# Side-chain requirements of a minibinder against a DUF86 protein

An arginine on a helix of the target, a DUF86 domain-containing protein from Pseudomonadota, was the most distinctive residue of the binding site. It lay between a small hydrophobic patch and further charged residues, on a surface that a 66-residue minibinder covered with two helices. All structures and effects described here are computed predictions, and none was checked by experiment.

Target sequence: MKDRLVLLRHLADCLQRIRDYTADGHEQFLSDRKTQDAVIRNLEIVGQIVRDLGPEYLAGQRPEVPWTRIAGARNILAHQYLGVDLSLVWNIVERDLTALEVAARQLIENSTES

Starting binder: LKIELTKEELVMLLMGVHNADMAHEGAVKRLKENGELTDDIRKKADARQAIFDSLDKRLDEAIDAA

In the starting model, the binder's first helix ran past this arginine, Arg69, and the patch formed by target Ile76, Leu88 and Ile92. Its second helix passed target Thr68 and presented acidic side chains to Arg51, Arg74 and Asn75. Each variant was made from, and compared with, the best design up to that point, termed the baseline.

## The acidic end of helix 2 and the middle of helix 1

D60N was a predicted regression from the baseline. Binder Asp60, on helix 2, had formed a salt bridge with target Arg51 and hydrogen bonds with Asn75. The variant could not be placed reliably on the target, but since asparagine keeps roughly the shape of aspartate, loss of the charge was the probable cause.

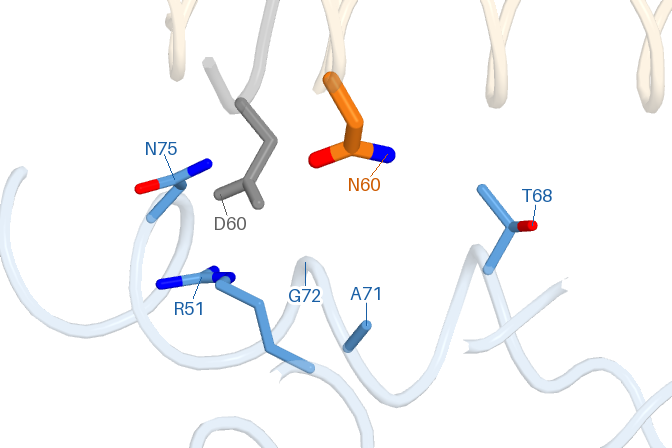
D60N near target Arg51 and Asn75, with the old side chain in gray, the new one in orange and target residues in blue. These views use one predicted model apiece and draw its polar contacts as dashes; the discussion ignores those that don't recur across predictions.

H18D with D64H likely disfavored complex formation, according to the model. Binder His18 had rested against target Arg69, Ile76, Leu88 and Ile92, while binder Asp64 had paired with Arg51 and Arg74. No dependable arrangement emerged, and either a charge beside the hydrophobic patch or the loss of one beside the arginines could have been responsible.

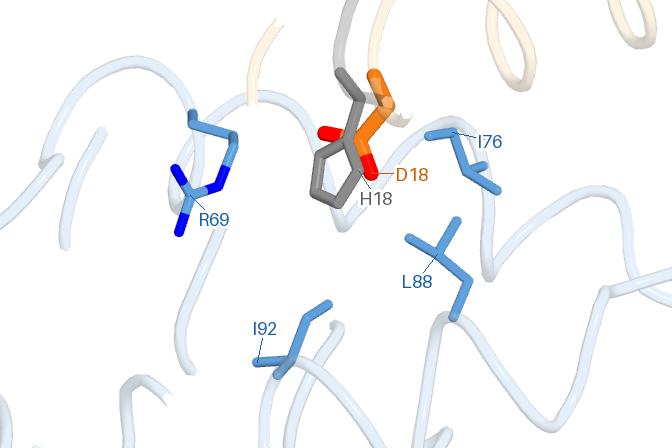
H18D among target Arg69, Ile76, Leu88 and Ile92.

Following D21Y and I63Q, the complex was predicted to be less stable, and its geometry was uncertain. The pair removed the carboxylate through which binder Asp21 paired with target Arg69 and put a polar group where binder Ile63 had leaned on target Asn75. The two effects could not be separated.

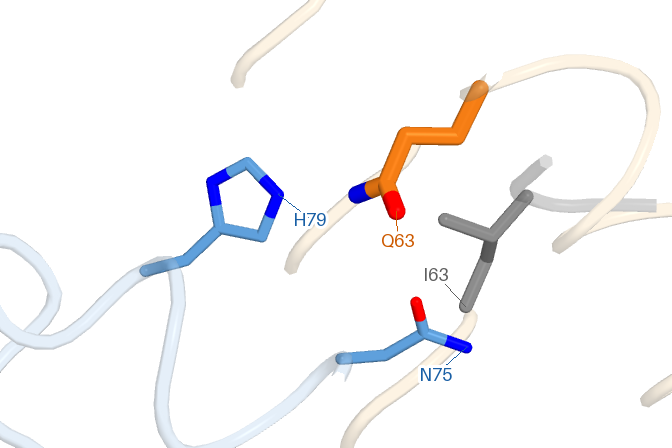
I63Q beside target Asn75 and His79.

D21P was computed to be a step back from the baseline, again without a trustworthy placement. Proline cannot reproduce the salt bridge to target Arg69, and because it lacks a backbone amide hydrogen, it may also have disturbed helix 1.

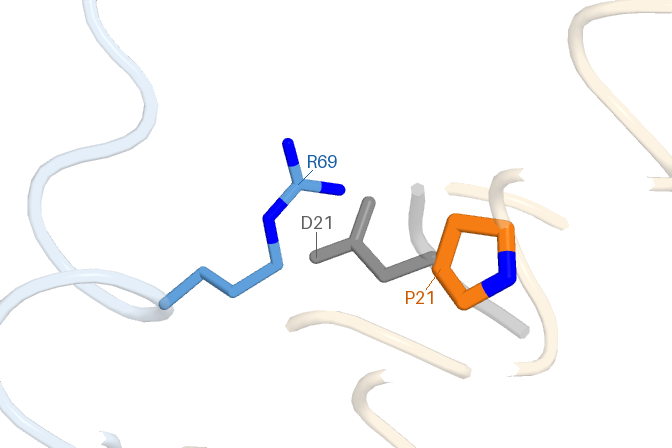
D21P opposite target Arg69.

D64Y was expected to disfavor complex formation. Binder Asp64 had bridged target Arg51 and Arg74 and hydrogen-bonded to Asn75. The tyrosine's contacts could not be established, but a bulky neutral ring was presumably a poor replacement for a compact anion between positive charges.

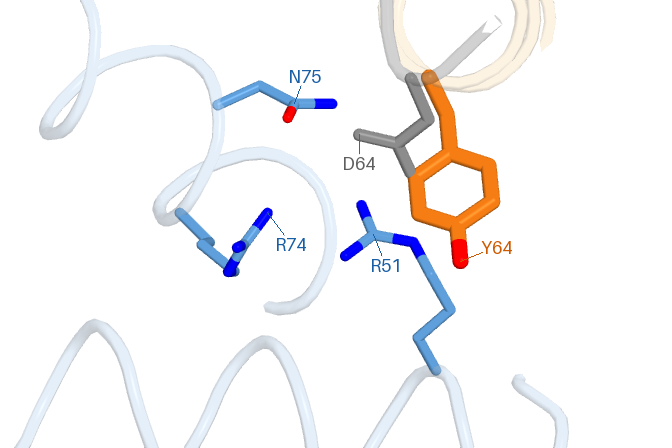
D64Y with target Arg51, Arg74 and Asn75.

## The edge of the hydrophobic patch and the flank of helix 2

Following M15T and I63L, the modelled complex was more stable, and both substitutions were carried forward. Binder Met15 had lain against target Ile76, whereas the smaller threonine only grazed Ile76 and Leu88. Binder Leu63 kept the contact with target Asn75. Elsewhere, binder Asp60 reached target Gly72, and binder Asp53 lost its packing against Thr68. A small resettling of the helices may explain the gain, which could not be assigned to either substitution alone.

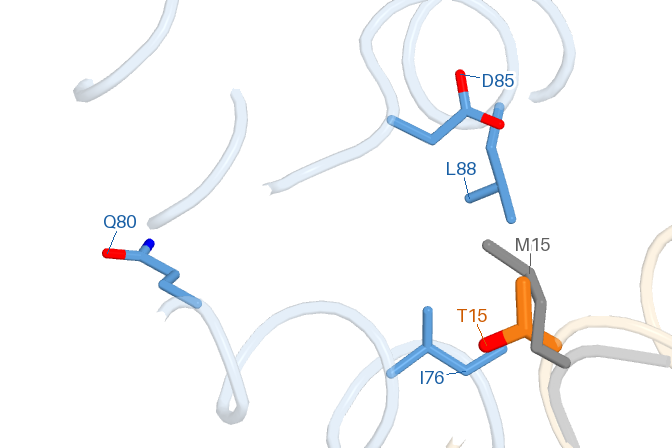
M15T near target Ile76, Gln80, Asp85 and Leu88.

T15I with N19F was a large predicted regression from the new baseline. Binder Thr15 and Asn19 had both only skimmed the patch near target Leu88, and the variant had no well-defined position. Larger side chains may have crowded this edge, although the earlier methionine at position 15 had been accommodated, so size alone was an incomplete explanation.

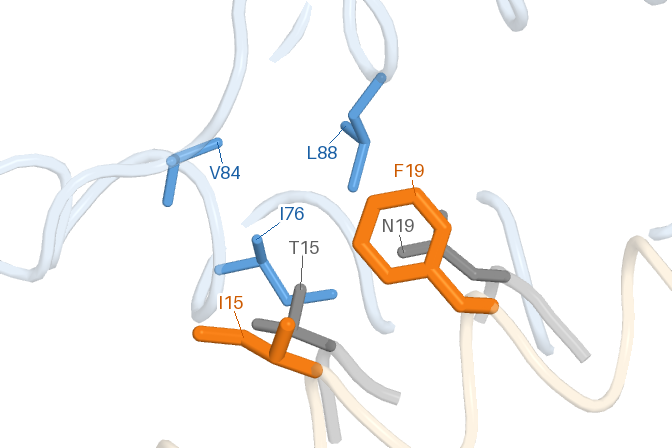
T15I and N19F facing target Ile76, Val84 and Leu88.

E61D likely favored complex formation in the model and entered the baseline. Binder Glu61 had made no consistent contact with the target, whereas Asp61 formed a salt bridge with target Arg51. The shorter side chain apparently held the same charge in a more useful place, outweighing the loss of a backbone hydrogen bond from binder Asp60 to target Asn75.

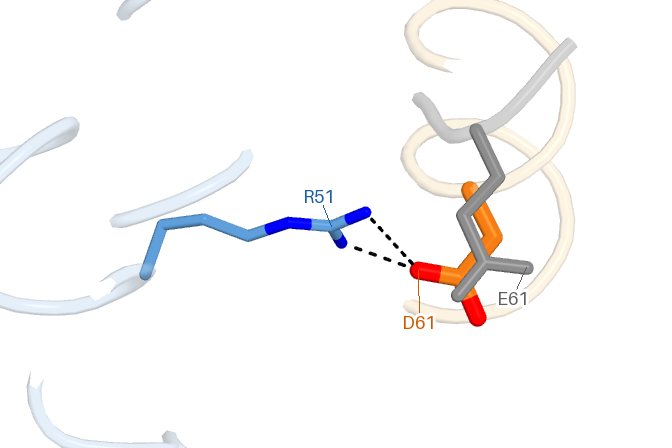
E61D beside target Arg51.

After D56N, the complex was predicted to be more stable, and this substitution was also retained. Aspartate and asparagine at binder position 56 both lay against target Thr68 and Arg69, so the contacts did not explain the gain.

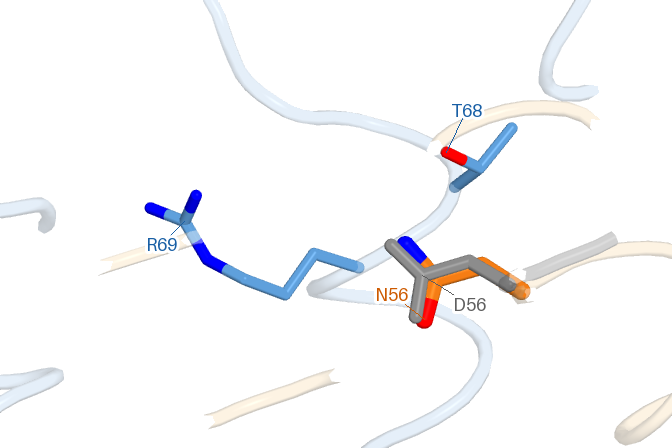
D56N next to target Thr68 and Arg69.

## Helix 1 around target Arg69

H18W was computed to fall far below the baseline. The tryptophan kept the histidine's contacts with target Arg69, Ile76, Leu88 and Ile92 and added a hydrogen bond to the Arg69 backbone. However, binder Leu14, Thr15 and Asn56 lost their respective contacts with target Gly72, Ile76 and Arg69. This suggested that the large ring fitted only by lifting its neighbors off the surface.

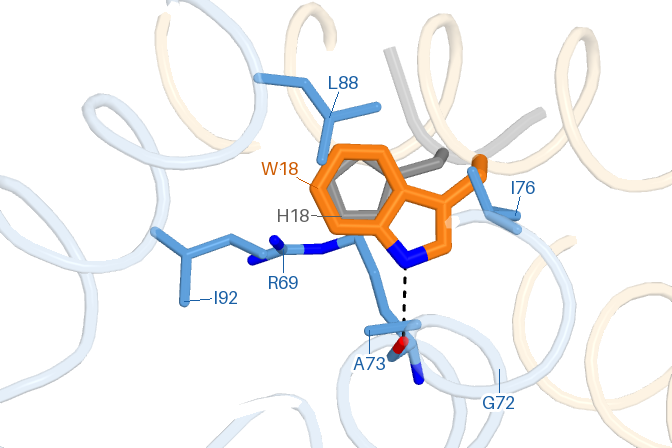
H18W among target Arg69, Gly72, Ile76, Leu88 and Ile92.

E25Y was predicted to disfavor complex formation strongly. In the baseline, binder Glu25 formed salt bridges with target Arg69 and Arg95, despite lying near the like charge of Asp96. Tyrosine merely rested against Arg95. Binder Asp21 and Gln49 gained polar contacts with that arginine, and binder Lys29 paired with target Glu94, but binder Lys7, His18 and Asp21 lost packing against target His79, Ile92 and Arg69, respectively. The glutamate therefore seemed to hold helix 1 in register.

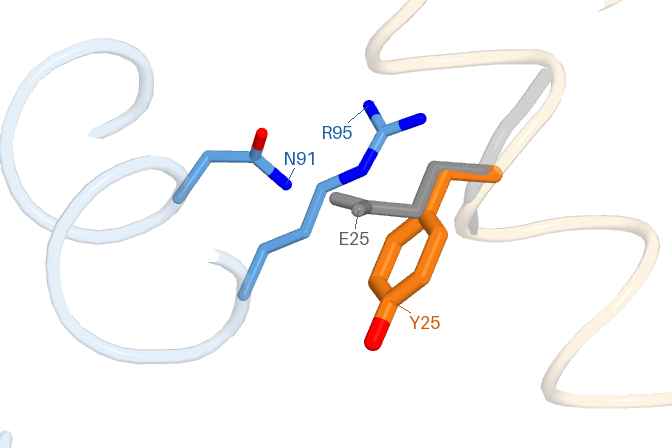
E25Y near target Asn91 and Arg95, with the old binder superimposed on the new pose.

Following H18F, the modelled complex was less stable. Phenylalanine retained all of the histidine's partners and also reached target Ala73, so the contacts offered no clear explanation. The smaller, more polar imidazole may better suit a site bordered by an arginine.

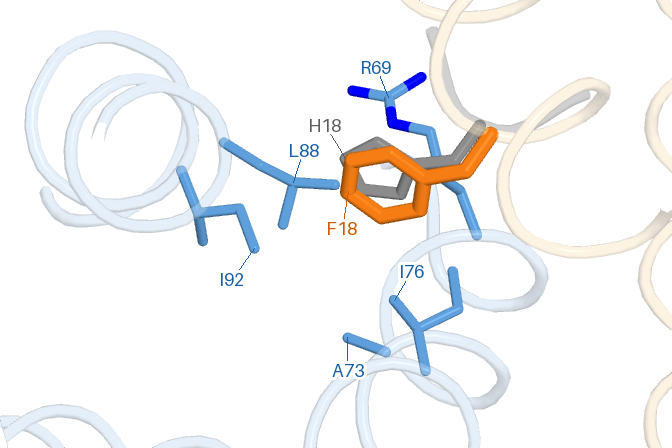
H18F with target Arg69, Ala73, Ile76, Leu88 and Ile92.

## Helix 2 around target Thr68

D53H brought essentially no predicted change from the baseline and was not adopted. Binder Asp53 had hydrogen-bonded to target Thr68. Histidine preserved that bond and added packing against the same residue, apparently to little effect.

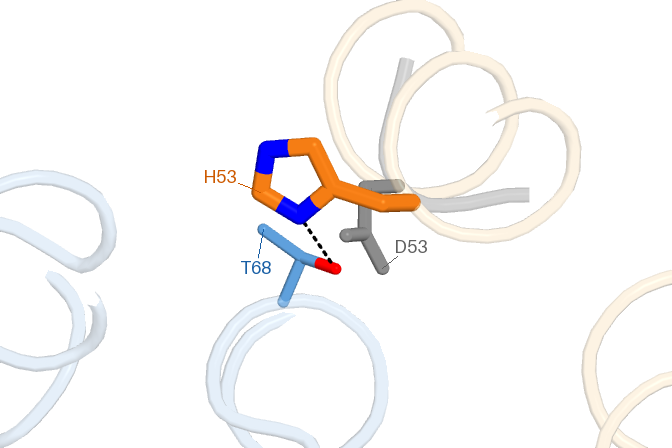
D53H beside target Thr68.

D53F was expected to favor complex formation, and the variant became the baseline. The phenylalanine spread across target Glu56, Ala59 and Thr68, with a backbone hydrogen bond to Thr68, and binder Lys57 also settled against that threonine. Since histidine had engaged only Thr68, the benefit plausibly came from a nonpolar ring covering the wider surface toward Ala59.

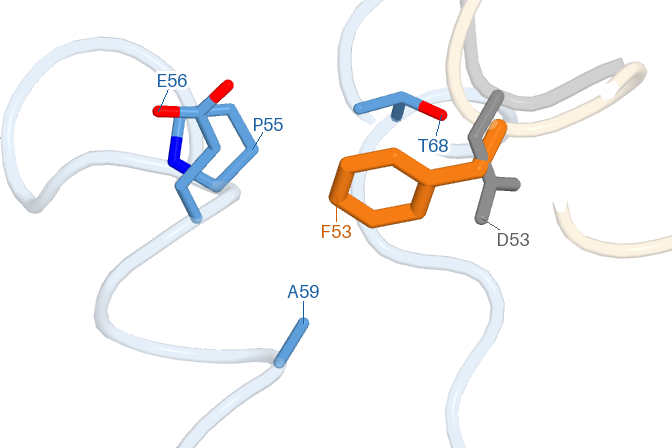
D53F facing target Pro55, Glu56, Ala59 and Thr68.

## Contacts along both helices

Following E25D and N56Q, the complex was predicted to be far less stable. The shorter binder Asp25 still paired with target Arg95 but no longer with Arg69. Binder Gln56 kept its packing and gained a hydrogen bond to target Thr68, while binder Phe53 lost its own bond to Thr68 and its contacts with Glu56 and Ala59. Either the shortened acid or a displaced ring could have accounted for the decline.

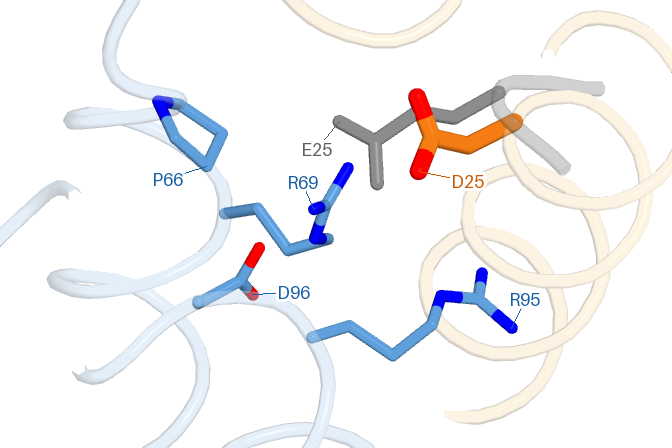
E25D near target Pro66, Arg69, Arg95 and Asp96.

H18R was a large computed regression from the baseline. Like tryptophan, arginine retained the histidine's contacts and hydrogen-bonded to the backbone of target Arg69, but it also brought a positive charge close to that residue. Binder Thr15 lost contact with target Ile76, although binder Lys57 reached Pro55. Repulsion and excess length probably both contributed.

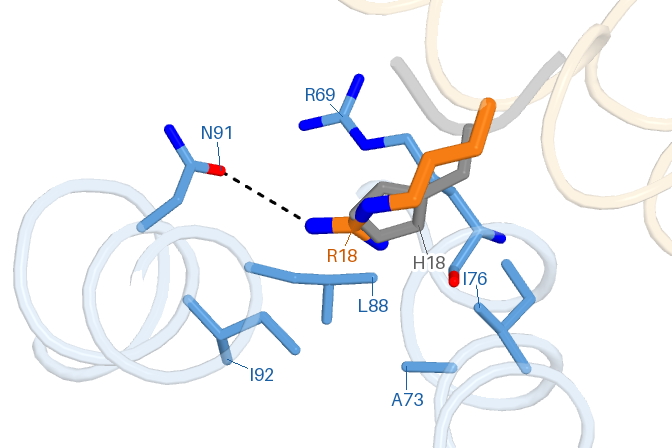
H18R among target Arg69, Ile76, Leu88, Asn91 and Ile92.

E25N with F52H likely disfavored complex formation in the model. Binder Asn25 only brushed target Arg69 and formed no salt bridges, and binder Met22 lost its backbone hydrogen bond to target Arg95. Binder position 52 stayed at the margin of target Thr68 with either ring. The contacts pointed to the missing charge, although neither substitution was examined alone.

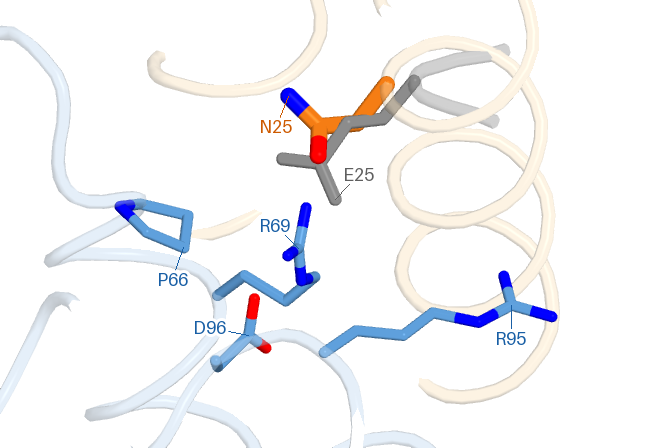
E25N with target Pro66, Arg69, Arg95 and Asp96.

After L14G, the modelled complex was less stable. Binder Leu14 had covered target Gly72 and Ile76, whereas glycine scarcely reached Ile76. A new hydrogen bond between binder Lys7 and target His79 did not compensate. Leucine presumably filled the space above the target's glycine, and its replacement may also have loosened the helix.

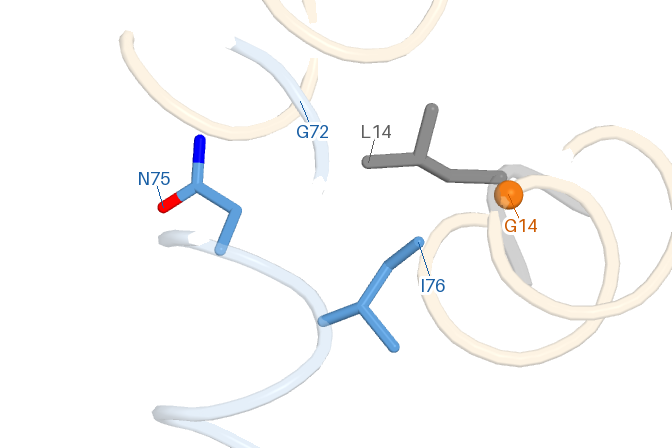
L14G opposite target Gly72, Asn75 and Ile76.

F53T was a predicted setback relative to the baseline. Threonine touched only target Thr68, and binder Lys57 lost its contact with that residue, although binder Lys7 again bonded to target His79. The result supported the inference that position 53 contributed by extending to target Glu56 and Ala59.

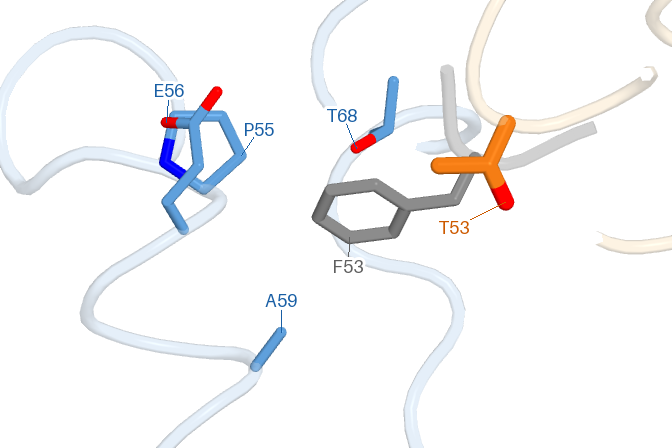
F53T facing target Pro55, Glu56, Ala59 and Thr68.

## The interface as a whole

The best design carried M15T, D53F, D56N, E61D and I63L. It was predicted to bind far better than the starting design, and its interface was modelled with confidence.

Final binder: LKIELTKEELVMLLTGVHNADMAHEGAVKRLKENGELTDDIRKKADARQAIFFSLNKRLDDALDAA

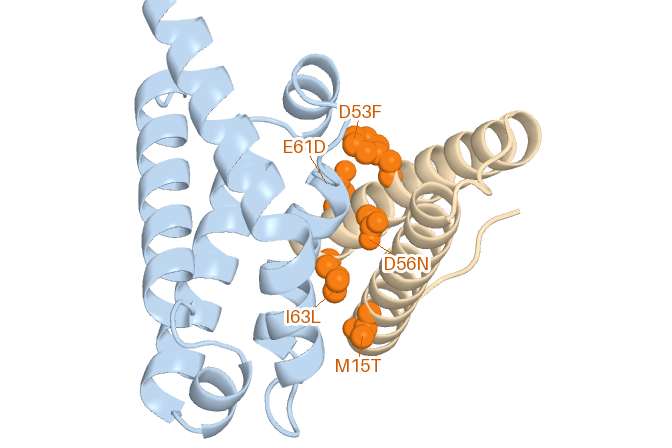
The final complex, with the target in pale blue, the binder in pale orange and side chains that differ from the start as orange spheres.

On binder helix 1, the predictions favored leucine at position 14 over target Gly72 and Ile76, and histidine at 18 between Arg69 and the hydrophobic patch. They also favored aspartate at 21 beside Arg69, and glutamate at 25, long enough to reach both Arg69 and Arg95. On helix 2, they favored a nonpolar aromatic ring at 53, asparagine at 56, and aspartates at 60, 61 and 64 facing target Arg51, Arg74 and Asn75. Threonine at 15 and leucine at 63 were supported only as a pair.

The predictions argued against neutralizing the acids that paired with target arginines, shrinking positions 14 or 53, enlarging position 18 or making it charged, adding bulk at 15 and 19 together, and placing proline at 21. An added hydrogen bond did not by itself signal a better design, particularly when neighboring side chains lost their hold on the target.